# Designing a nanobody against an Aureibaculum SH3b domain-containing protein

This site on an SH3b domain-containing protein from Aureibaculum poses a mixed chemical problem. Its loops and strands set acidic side chains beside aromatic and aliphatic ones, so a binder must cover nonpolar surface without stranding a charge. Every structure and outcome here comes from computation, not from measurement.

Target sequence: MKKQIIVLIAVLFSATCSYSQSCPFTSLKVYLIDDGTETNIRATPNGKIVLKLNHEQDYYTVELLALKKEWFKIKTIISIEANDINIPGDIGWIHRSVIGASTRKDVKLLDAPINGTFVGTIEQETGVSVLDVCSDWVKVEFNGSIGWIASEWLCGNPVTTCP

Starting nanobody: QVQLVESGGGLVQAGGSLRLSCAASGFTFGKFISYWYRQAPGKEREWVAAISARGSYTRYADSVKGRFTISRDNAKNTVYLQMNSLKPEDTAVYYCNVRRFSRSDLFLFYWGQGTQVTVSA

Folding the sequences together gives this model.
Amino acid sequence: MKKQIIVLIAVLFSATCSYSQSCPFTSLKVYLIDDGTETNIRATPNGKIVLKLNHEQDYYTVELLALKKEWFKIKTIISIEANDINIPGDIGWIHRSVIGASTRKDVKLLDAPINGTFVGTIEQETGVSVLDVCSDWVKVEFNGSIGWIASEWLCGNPVTTCP
Amino acid sequence: QVQLVESGGGLVQAGGSLRLSCAASGFTFGKFISYWYRQAPGKEREWVAAISARGSYTRYADSVKGRFTISRDNAKNTVYLQMNSLKPEDTAVYYCNVRRFSRSDLFLFYWGQGTQVTVSA
């Protein structure tokens, strides 16, 4: 058996792991961004619509539980002007493009969780788009910049500053 | 053009009351969450109160809870802060702020110029 063949196999196995970026998390409270249309809640990722949310004079919070590609698993939808909204089937899925949160303090944006390099600073009480969650780190987008913030510095309530 | 104009500030004795107003123009006020902030000399700006777009949900900082009441009148494009049982530590410039979380507006904040509240011992 040639050592050269073993090295090539190891390199190929490393290169084929395109889905290895998944990182579990417990939950994250966030708010919904009004993109100019009703927000669709689906029974499965990219599946049948089971609920539509209207943004005319209301805001919504949800609890993110998991991410599958472009879709966050949610339960518990709270209308800010009313109260809990029941999802048919108790679990729903929402496209990540409508997920937002606000910074609680001036925060550093890192290019990776934990061991990341400084990318920039986001001022307190600044809205950001949420792209991903890994343990207690959140990948965000702000003014074209993408990076990671510790979840403790994000506020998912659009009405308070989460003091 | 967007405007937020605060009024109703002034000098008051401890234990007294004031009612602040913030008149909005140049945007669809009823879609915005409204806030009051304050800043004392040499201190960071701090949040005081918030009210949802239709007015059914309110929150207060612990330091003002039970003494201050935020309200709004969307027909008049105005948000209010009723301040009762005022203390010298409430002395600050009070700012009106409105916020909308929309992709088209990209998390916009509009600020007023502020109104001075001074509470004498």
């Amino acid at each position: 058996m040639k050592k050269q063949i073993i090295v090539l196999i190891a390199v190929l196995f490393s290169a084929t792991c395109s889905y290895s970026q998944s990182c579990p998390f417990t939950s994250l409270k966030v708010y919904l961004i009004d993109d100019g249309t009703e927000t669709n809640i689906r029974a499965t990722p990219n599946g049948k619509i089971v609920l539509k949310l209207n943004h005319e004079q209301d805001y919504y919070t949800v609890e993110l539980l998991a991410l599958k590609k472009e879709w966050f698993k949610i339960k518990t939808i709270i209308s800010i002007e009313a109260n809990d909204i029941n999802i048919p089937g108790d679990i729903g899925w929402i496209h990540r493009s409508v997920i937002g949160a606000s910074t609680r303090k001036d925060v550093k944006l890192l290019d990776a969780p934990i061991n990341g390099t400084f990318v920039g600073t986001i001022e307190q009480e600044t809205g950001v788009s949420v792209l991903d969650v890994c343990s207690d780190w959140v990948k965000v987008e702000f003014n074209g910049s993408i990076g990671w913030i510790a979840s403790e510095w994000l506020c998912g309530n659009p009405v308070t500053t989460c003091p | 053009q967007v405007q937020l104009v605060e009024s109703g500030g002034g000098l008051v004795q401890a234990g007294g009351s004031l009612r602040l107003s913030c008149a909005a123009s140049g945007f669809t006020f009823g879609k915005f969450i409204s806030y009051w902030y304050r800043q004392a000399p040499g201190k960071e700006r701090e949040w005081v109160a918030a009210i949802s777009a239709r007015g059914s949900y309110t929150r207060y900082a612990d330091s003002v809870k039970g003494r201050f009441t935020i309200s709004r009148d969307n027909a008049k494009n105005t948000v209010y802060l009723q301040m009762n049982s005022l203390k010298p530590e409430d002395t600050a410039v009070y700012y009106c702020n409105v916020r909308r979380f929309s992709r088209s507006d990209l998390f916009l904040f509009y600020w007023g110029q502020g109104t001075q509240v001074t509470v004498s011992a």

Numbering is sequential along each chain and follows no antibody scheme. All edits are to the binder, and the starting design is the first running best.

## Ile33Leu/Arg59Lys/Arg99Ser/Ser102Leu

Binder Ile33 rests against target Tyr59, Pro158 and Val159, and binder Arg59 against target Thr160. Binder Arg99 forms a salt bridge with target Glu125, while binder Ser102 hydrogen-bonds to the target Asp34 backbone.

Carrying these edits, the binder is predicted to bind far worse than the running best. No reliable complex emerges. Serine cannot keep the salt bridge, but any of the four edits could be responsible.

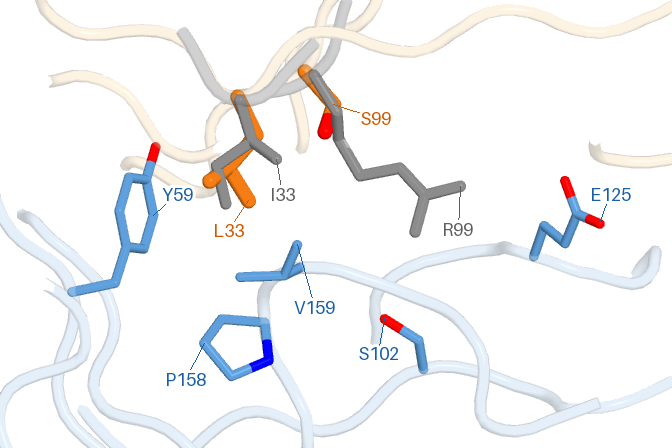
Ile33Leu and Arg99Ser near target Tyr59, Glu125, Pro158 and Val159, with old side chains gray, new ones orange and target residues blue. In every panel, a dashed line is a polar contact in that particular model; the text follows the consensus of the predictions, so the two can differ.

## Arg54Asn/Ser56Asn/Tyr57Arg/Phe101Tyr

In CDR2, Arg54 contacts target Gln57, Asp58 and Glu81, Ser56 hydrogen-bonds to target Glu81, and Tyr57 covers target Ile80 and Val159. In CDR3, Phe101 lies against target Tyr31, Tyr59 and Pro158.

This set seems to hurt predicted binding severely, and its placement is uncertain. Putting a charge where an aromatic ring covered aliphatic side chains is one plausible cost.

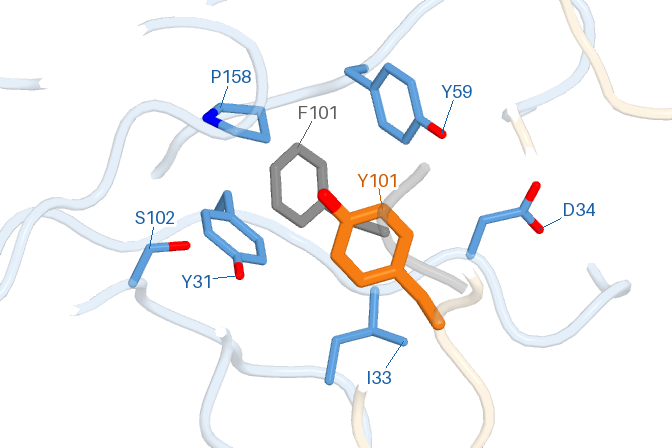
Phe101Tyr among target Tyr31, Asp34, Tyr59 and Pro158.

## Gly30Ser/Ala53Leu

Binder Gly30 grazes target Gln57, and binder Ala53 makes a backbone hydrogen bond to target Glu81.

The computed effect on binding is strongly favorable, and this variant becomes the running best. Leu53 keeps the bond and now packs against target Gln57, Asp58 and Tyr59, whereas Ser30 makes no lasting contact. The leucine probably fills space that alanine left empty, though it is not tested alone. The gain comes despite the loss of binder Arg54's salt bridge to target Asp58.

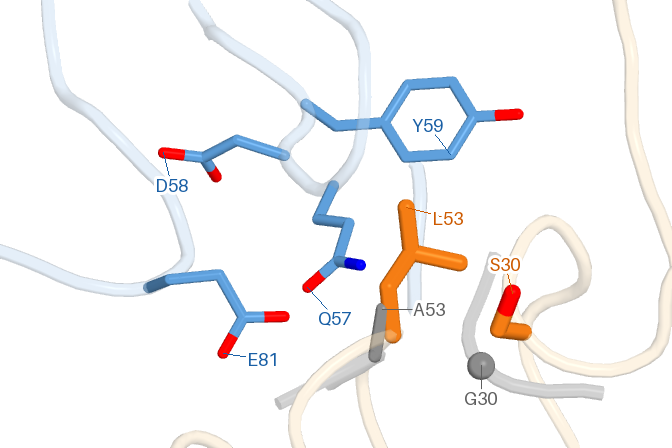
Ala53Leu and Gly30Ser with target Gln57, Asp58, Tyr59 and Glu81.

## Ile33Tyr/Tyr57Phe/Ser102Tyr/Ser104Arg

Binder Ile33 sits on target Tyr59, Pro158 and Val159. In the running best, binder Tyr57 also hydrogen-bonds to target Asn157, and binder Ser102 and Ser104 to target Asp35.

With these edits, the complex is expected to form much less readily. No dependable pose shows why. Three side chains grow and the hydroxyl at 57 disappears, so both crowding and lost hydrogen bonds are possible.

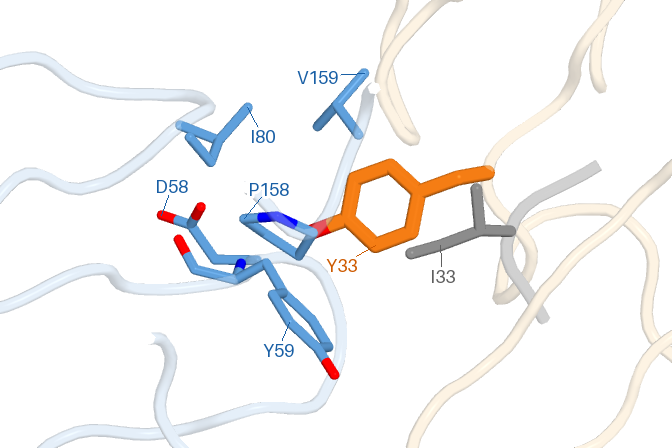
Ile33Tyr beside target Tyr59, Ile80, Pro158 and Val159.

## Ser56Gly/Phe101Ile/Ser102Gly

Binder Ser56 makes several hydrogen bonds to target Glu81. Binder Phe101 now touches target Tyr31, Gly127 and the Tyr59 backbone-bonding site through its ring and main chain, and binder Ser102 bonds to target Asp35.

Carrying these edits, the binder is predicted to bind about like the running best, which stays. Gly56 keeps a backbone bond to target Glu81, Ile101 packs on target Tyr31 and Tyr59, and Gly102 makes little contact. Both serine hydroxyls appear dispensable, unless the isoleucine offsets their loss.

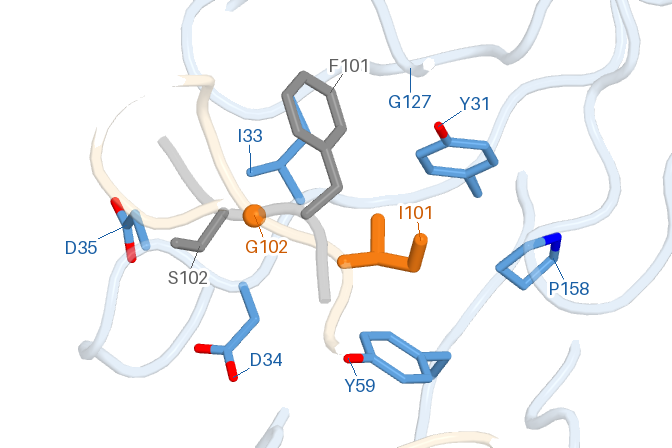
Phe101Ile and Ser102Gly near target Tyr31, Asp34, Asp35 and Tyr59.

## Arg59Trp/Arg99Lys/Phe101Val/Ser102Ile

The binder's Arg59, Arg99, Phe101 and Ser102 engage the target's Thr160, Glu125, Tyr31 and Asp35, respectively.

These edits seem to hurt modelled binding badly, leaving no trustworthy arrangement. Valine may be too short to cover the target's aromatic surface, or isoleucine too bulky beside its aspartate, but neither idea is isolated.

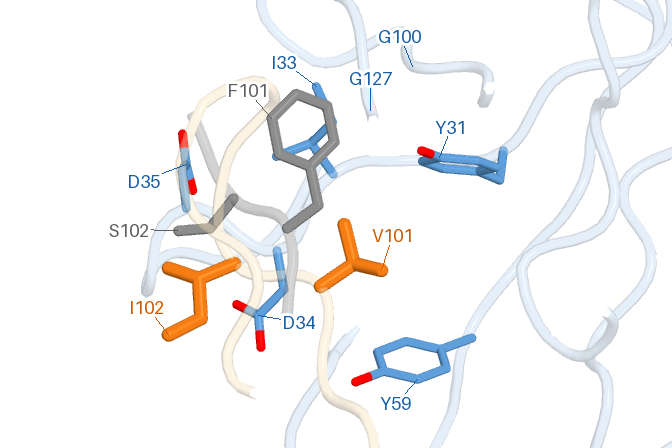
Phe101Val and Ser102Ile near target Tyr31, Asp34, Asp35 and Tyr59.

## Lys31Arg/Ser102Thr/Phe107Met

In the running best, binder Lys31 only brushes target Glu56, binder Ser102 bonds to target Asp35, and binder Phe107 has no stable partner.

The predicted effect on binding is favorable, and all three edits carry forward. Arg31 forms a salt bridge with target Asp34 and lies against Glu56, Met107 reaches target Thr126, and Thr102 makes only slight contact. Binder Leu106 also settles onto target Gly127, Val128 and Ser129. Flexible methionine may let CDR3 fit this strand more closely.

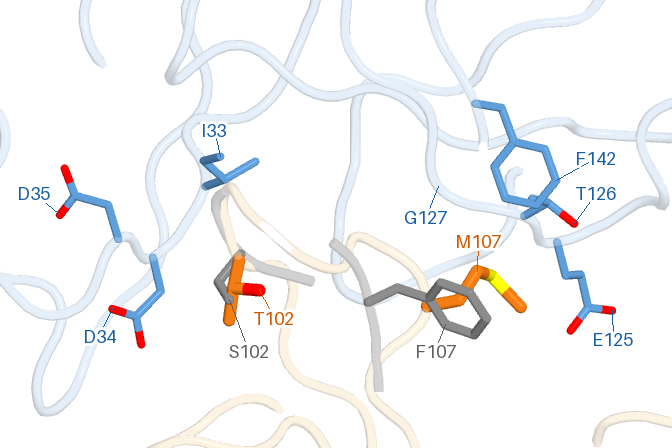
Phe107Met and Ser102Thr with target Asp34, Asp35, Glu125, Thr126 and Gly127.

## Ile33Pro/Tyr57Lys

Binder Ile33 and Tyr57 both touch target Val159, and the tyrosine also reaches target Ile80, Thr160 and Asn157.

If the binder undergoes this pair, its complex is expected to form far less readily. The model finds no convincing pose. Proline may distort the backbone, and lysine is probably a poor cover for this largely nonpolar patch.

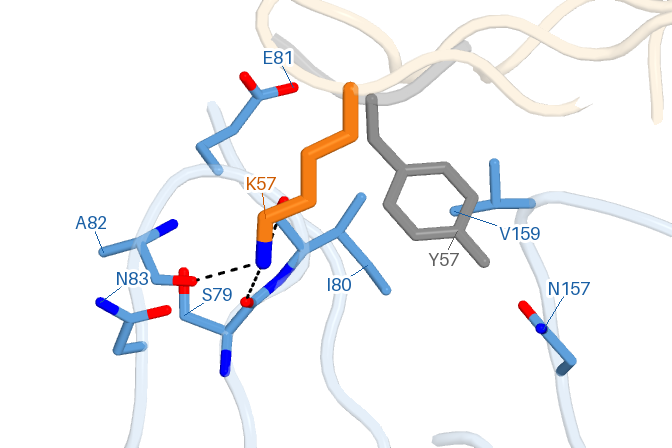
Tyr57Lys near target Ile80, Glu81, Asn157 and Val159.

## Arg31Ser/Arg54Lys

Binder Arg31 pairs with target Asp34, while binder Arg54 packs against and hydrogen-bonds to target Gln57 and Glu81.

Carrying both edits, the binder is predicted to bind much as the running best does, and neither is kept. Lys54 preserves the packing and the backbone bond to target Glu81. Target Asp34 loses its salt bridges to binder positions 31 and 100, but new CDR3 hydrogen bonds to target Ile33 and Asp35 may compensate.

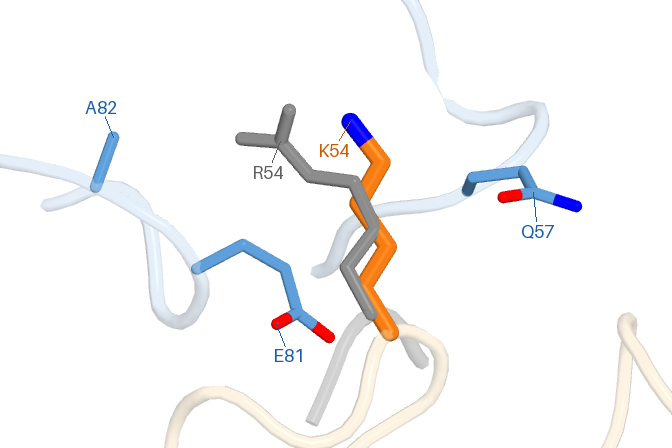
Arg54Lys beside target Gln57, Glu81 and Ala82.

## Ser52His/Gly55Arg/Ser56Lys/Arg103Phe

Binder Ser52 and Ser56 hydrogen-bond to target Glu81, which binder Gly55 just skims. Binder Arg103 lies on target Ile33 and Ser97.

This combination seems to hurt predicted binding greatly, with no well-defined complex. Positive charge might be expected to suit a glutamate, but three larger side chains may overcrowd the turn around it.

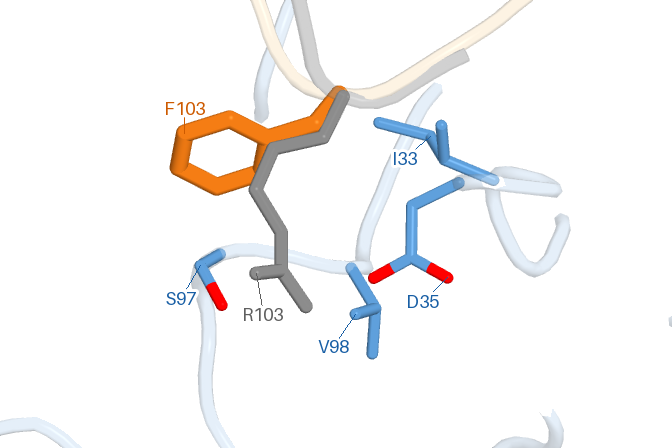
Arg103Phe near target Ile33, Asp35, Ser97 and Val98.

## Ile33Tyr/Gly55Tyr/Arg100Lys/Leu106Pro

Binder Ile33 covers target Tyr59, Pro158 and Val159, and binder Gly55 skims target Glu81. Binder Arg100 pairs with target Asp34, and binder Leu106 spans target Ile33 and Gly127 to Ser129.

The computed effect on binding is strongly unfavorable. Tyr33 trades target Pro158 for Ile80, Tyr55 adds almost nothing, Lys100 loses the salt bridge, and Pro106 no longer reaches target Ser129. Binder Ser56 and Tyr57 each lose a hydrogen bond too, suggesting a widely disturbed fit.

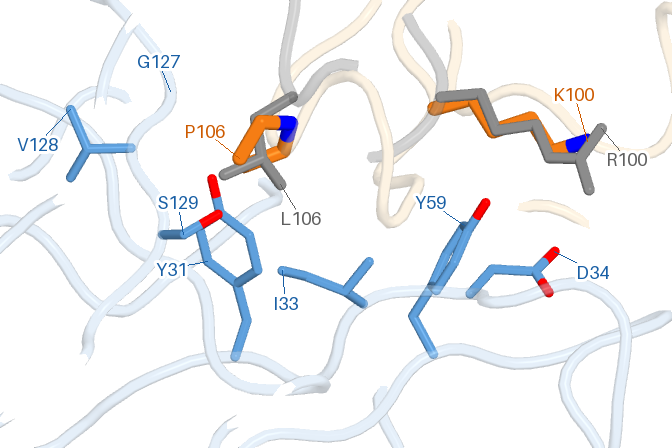
Leu106Pro and Arg100Lys with target Ile33, Asp34, Gly127, Val128 and Ser129.

## Tyr35Thr/Tyr57Ala

Binder Tyr35 hydrogen-bonds to the backbone of target Pro158 and Val159. Binder Tyr57 covers target Ile80, Val159 and Thr160 and bonds to Asn157.

With these edits, the complex is expected to form less readily. Thr35 loses steady contact, and Ala57 hardly reaches target Ile80 and Val159. The shorter side chains probably leave the target's C-terminal loop uncovered and its polar groups unpartnered.

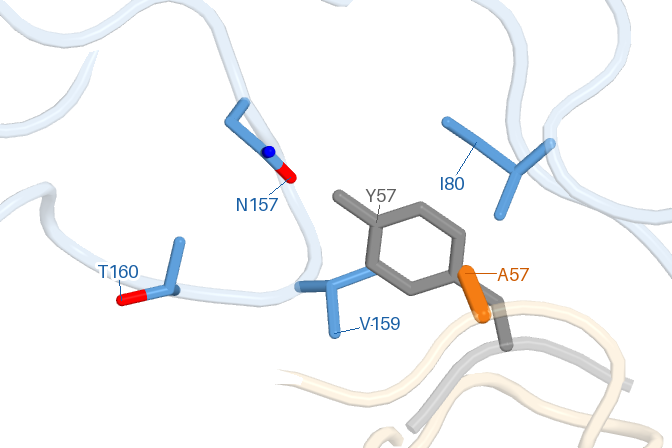
Tyr57Ala facing target Ile80, Asn157, Val159 and Thr160.

## Arg54Lys/Arg100Pro/Phe101Tyr

Binder Arg54 contacts target Gln57 and Glu81. Binder Arg100 and Phe101 hold target Asp34 by a salt bridge and a backbone bond, with the ring among target Tyr31, Ile33, Tyr59 and Pro158.

Carrying these edits, the binder is predicted to bind far worse. Tyr101 gains a bond to the target Pro158 backbone, but Pro100 makes little contact, and target Asp34 loses its links to binder positions 31, 100 and 101. The earlier Arg54Lys variant lost those links without penalty, so proline's constraint on CDR3 or the added hydroxyl is a likelier cause.

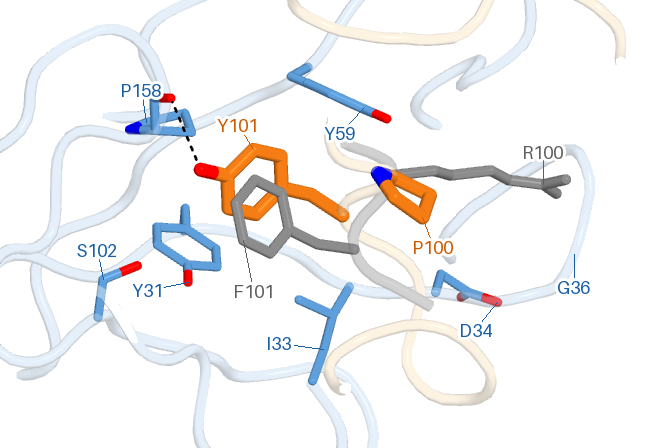
Phe101Tyr and Arg100Pro near target Tyr31, Asp34, Tyr59 and Pro158.

## Thr28Ile/Arg54Thr/Ser56Gly/Phe109Gln

Binder Thr28 and Phe109 have no steady partners in the running best. Binder Arg54 and Ser56 both engage target Glu81, and the arginine also touches target Gln57.

This set seems to help predicted binding and becomes the running best. Thr54 keeps the packing and backbone bond while adding a side-chain hydrogen bond to target Glu81, and Gly56 keeps its backbone bond. A compact turn may suit the glutamate. Ile28 and Gln109 stay clear of the target, so contacts cannot explain any part they play.

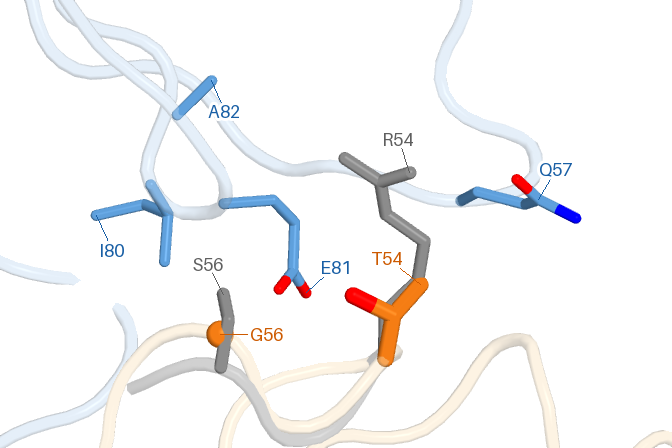
Arg54Thr and Ser56Gly around target Gln57, Ile80 and Glu81.

## Gly55Tyr/Gly56Asn/Leu106Gln

Binder Gly55 and Gly56 sit beside target Glu81, and binder Leu106 lies along target Gly127 to Ser129.

The modelled effect on binding is strongly unfavorable. Tyr55 adds little and Asn56 still contacts target Glu81, but Gln106 leaves the strand for target Phe142. Binder Met107 loses target Glu125 and Thr126, and binder Asp105 approaches the like-charged target Glu141. Polar glutamine may unseat this part of CDR3, although the lost glycines could also matter.

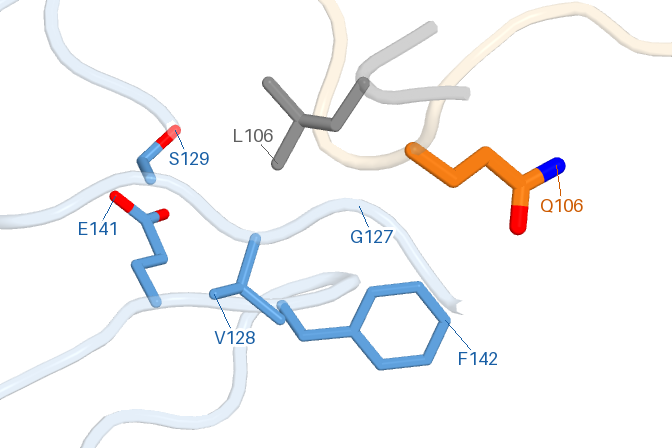
Leu106Gln near target Gly127, Val128, Ser129, Glu141 and Phe142.

## What the predictions favor

The overall best is the Thr28Ile/Arg54Thr/Ser56Gly/Phe109Gln variant, which inherits Gly30Ser/Ala53Leu and Lys31Arg/Ser102Thr/Phe107Met. It is predicted to bind far better than the start, with a confidently modelled interface.

Final nanobody: QVQLVESGGGLVQAGGSLRLSCAASGFIFSRFISYWYRQAPGKEREWVAAISLTGGYTRYADSVKGRFTISRDNAKNTVYLQMNSLKPEDTAVYYCNVRRFTRSDLMLQYWGQGTQVTVSA

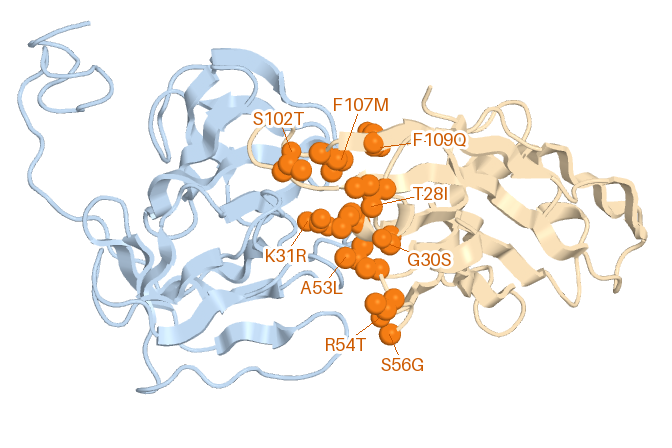
The final complex, with the target pale blue, the binder pale orange and side chains that differ from the start as orange spheres.

The predictions favor nonpolar cover centered on target Tyr59 and Val159. Binder Ile33, Leu53 and Phe101 surround the former, while binder Tyr35 and Tyr57 pack against the latter and hydrogen-bond to its loop. Binder Leu106 and Met107 cover the target strand from Glu125 to Ser129.

Target Glu81 appears best served by backbone bonds and small side chains: binder Ser52, Thr54, Gly55 and Gly56. Binder Arg31 and Arg100 pair with target Asp34, binder Arg103 with target Asp35, and binder Arg99 with target Glu125, though the Asp34 bridges appear replaceable.

The predictions discourage replacing binder Ile33 or Tyr57, putting bulk at binder positions 55, 56 or 102, and placing proline or a polar side chain at binder position 106. Each warning rests on combined edits, so none is established for a single position.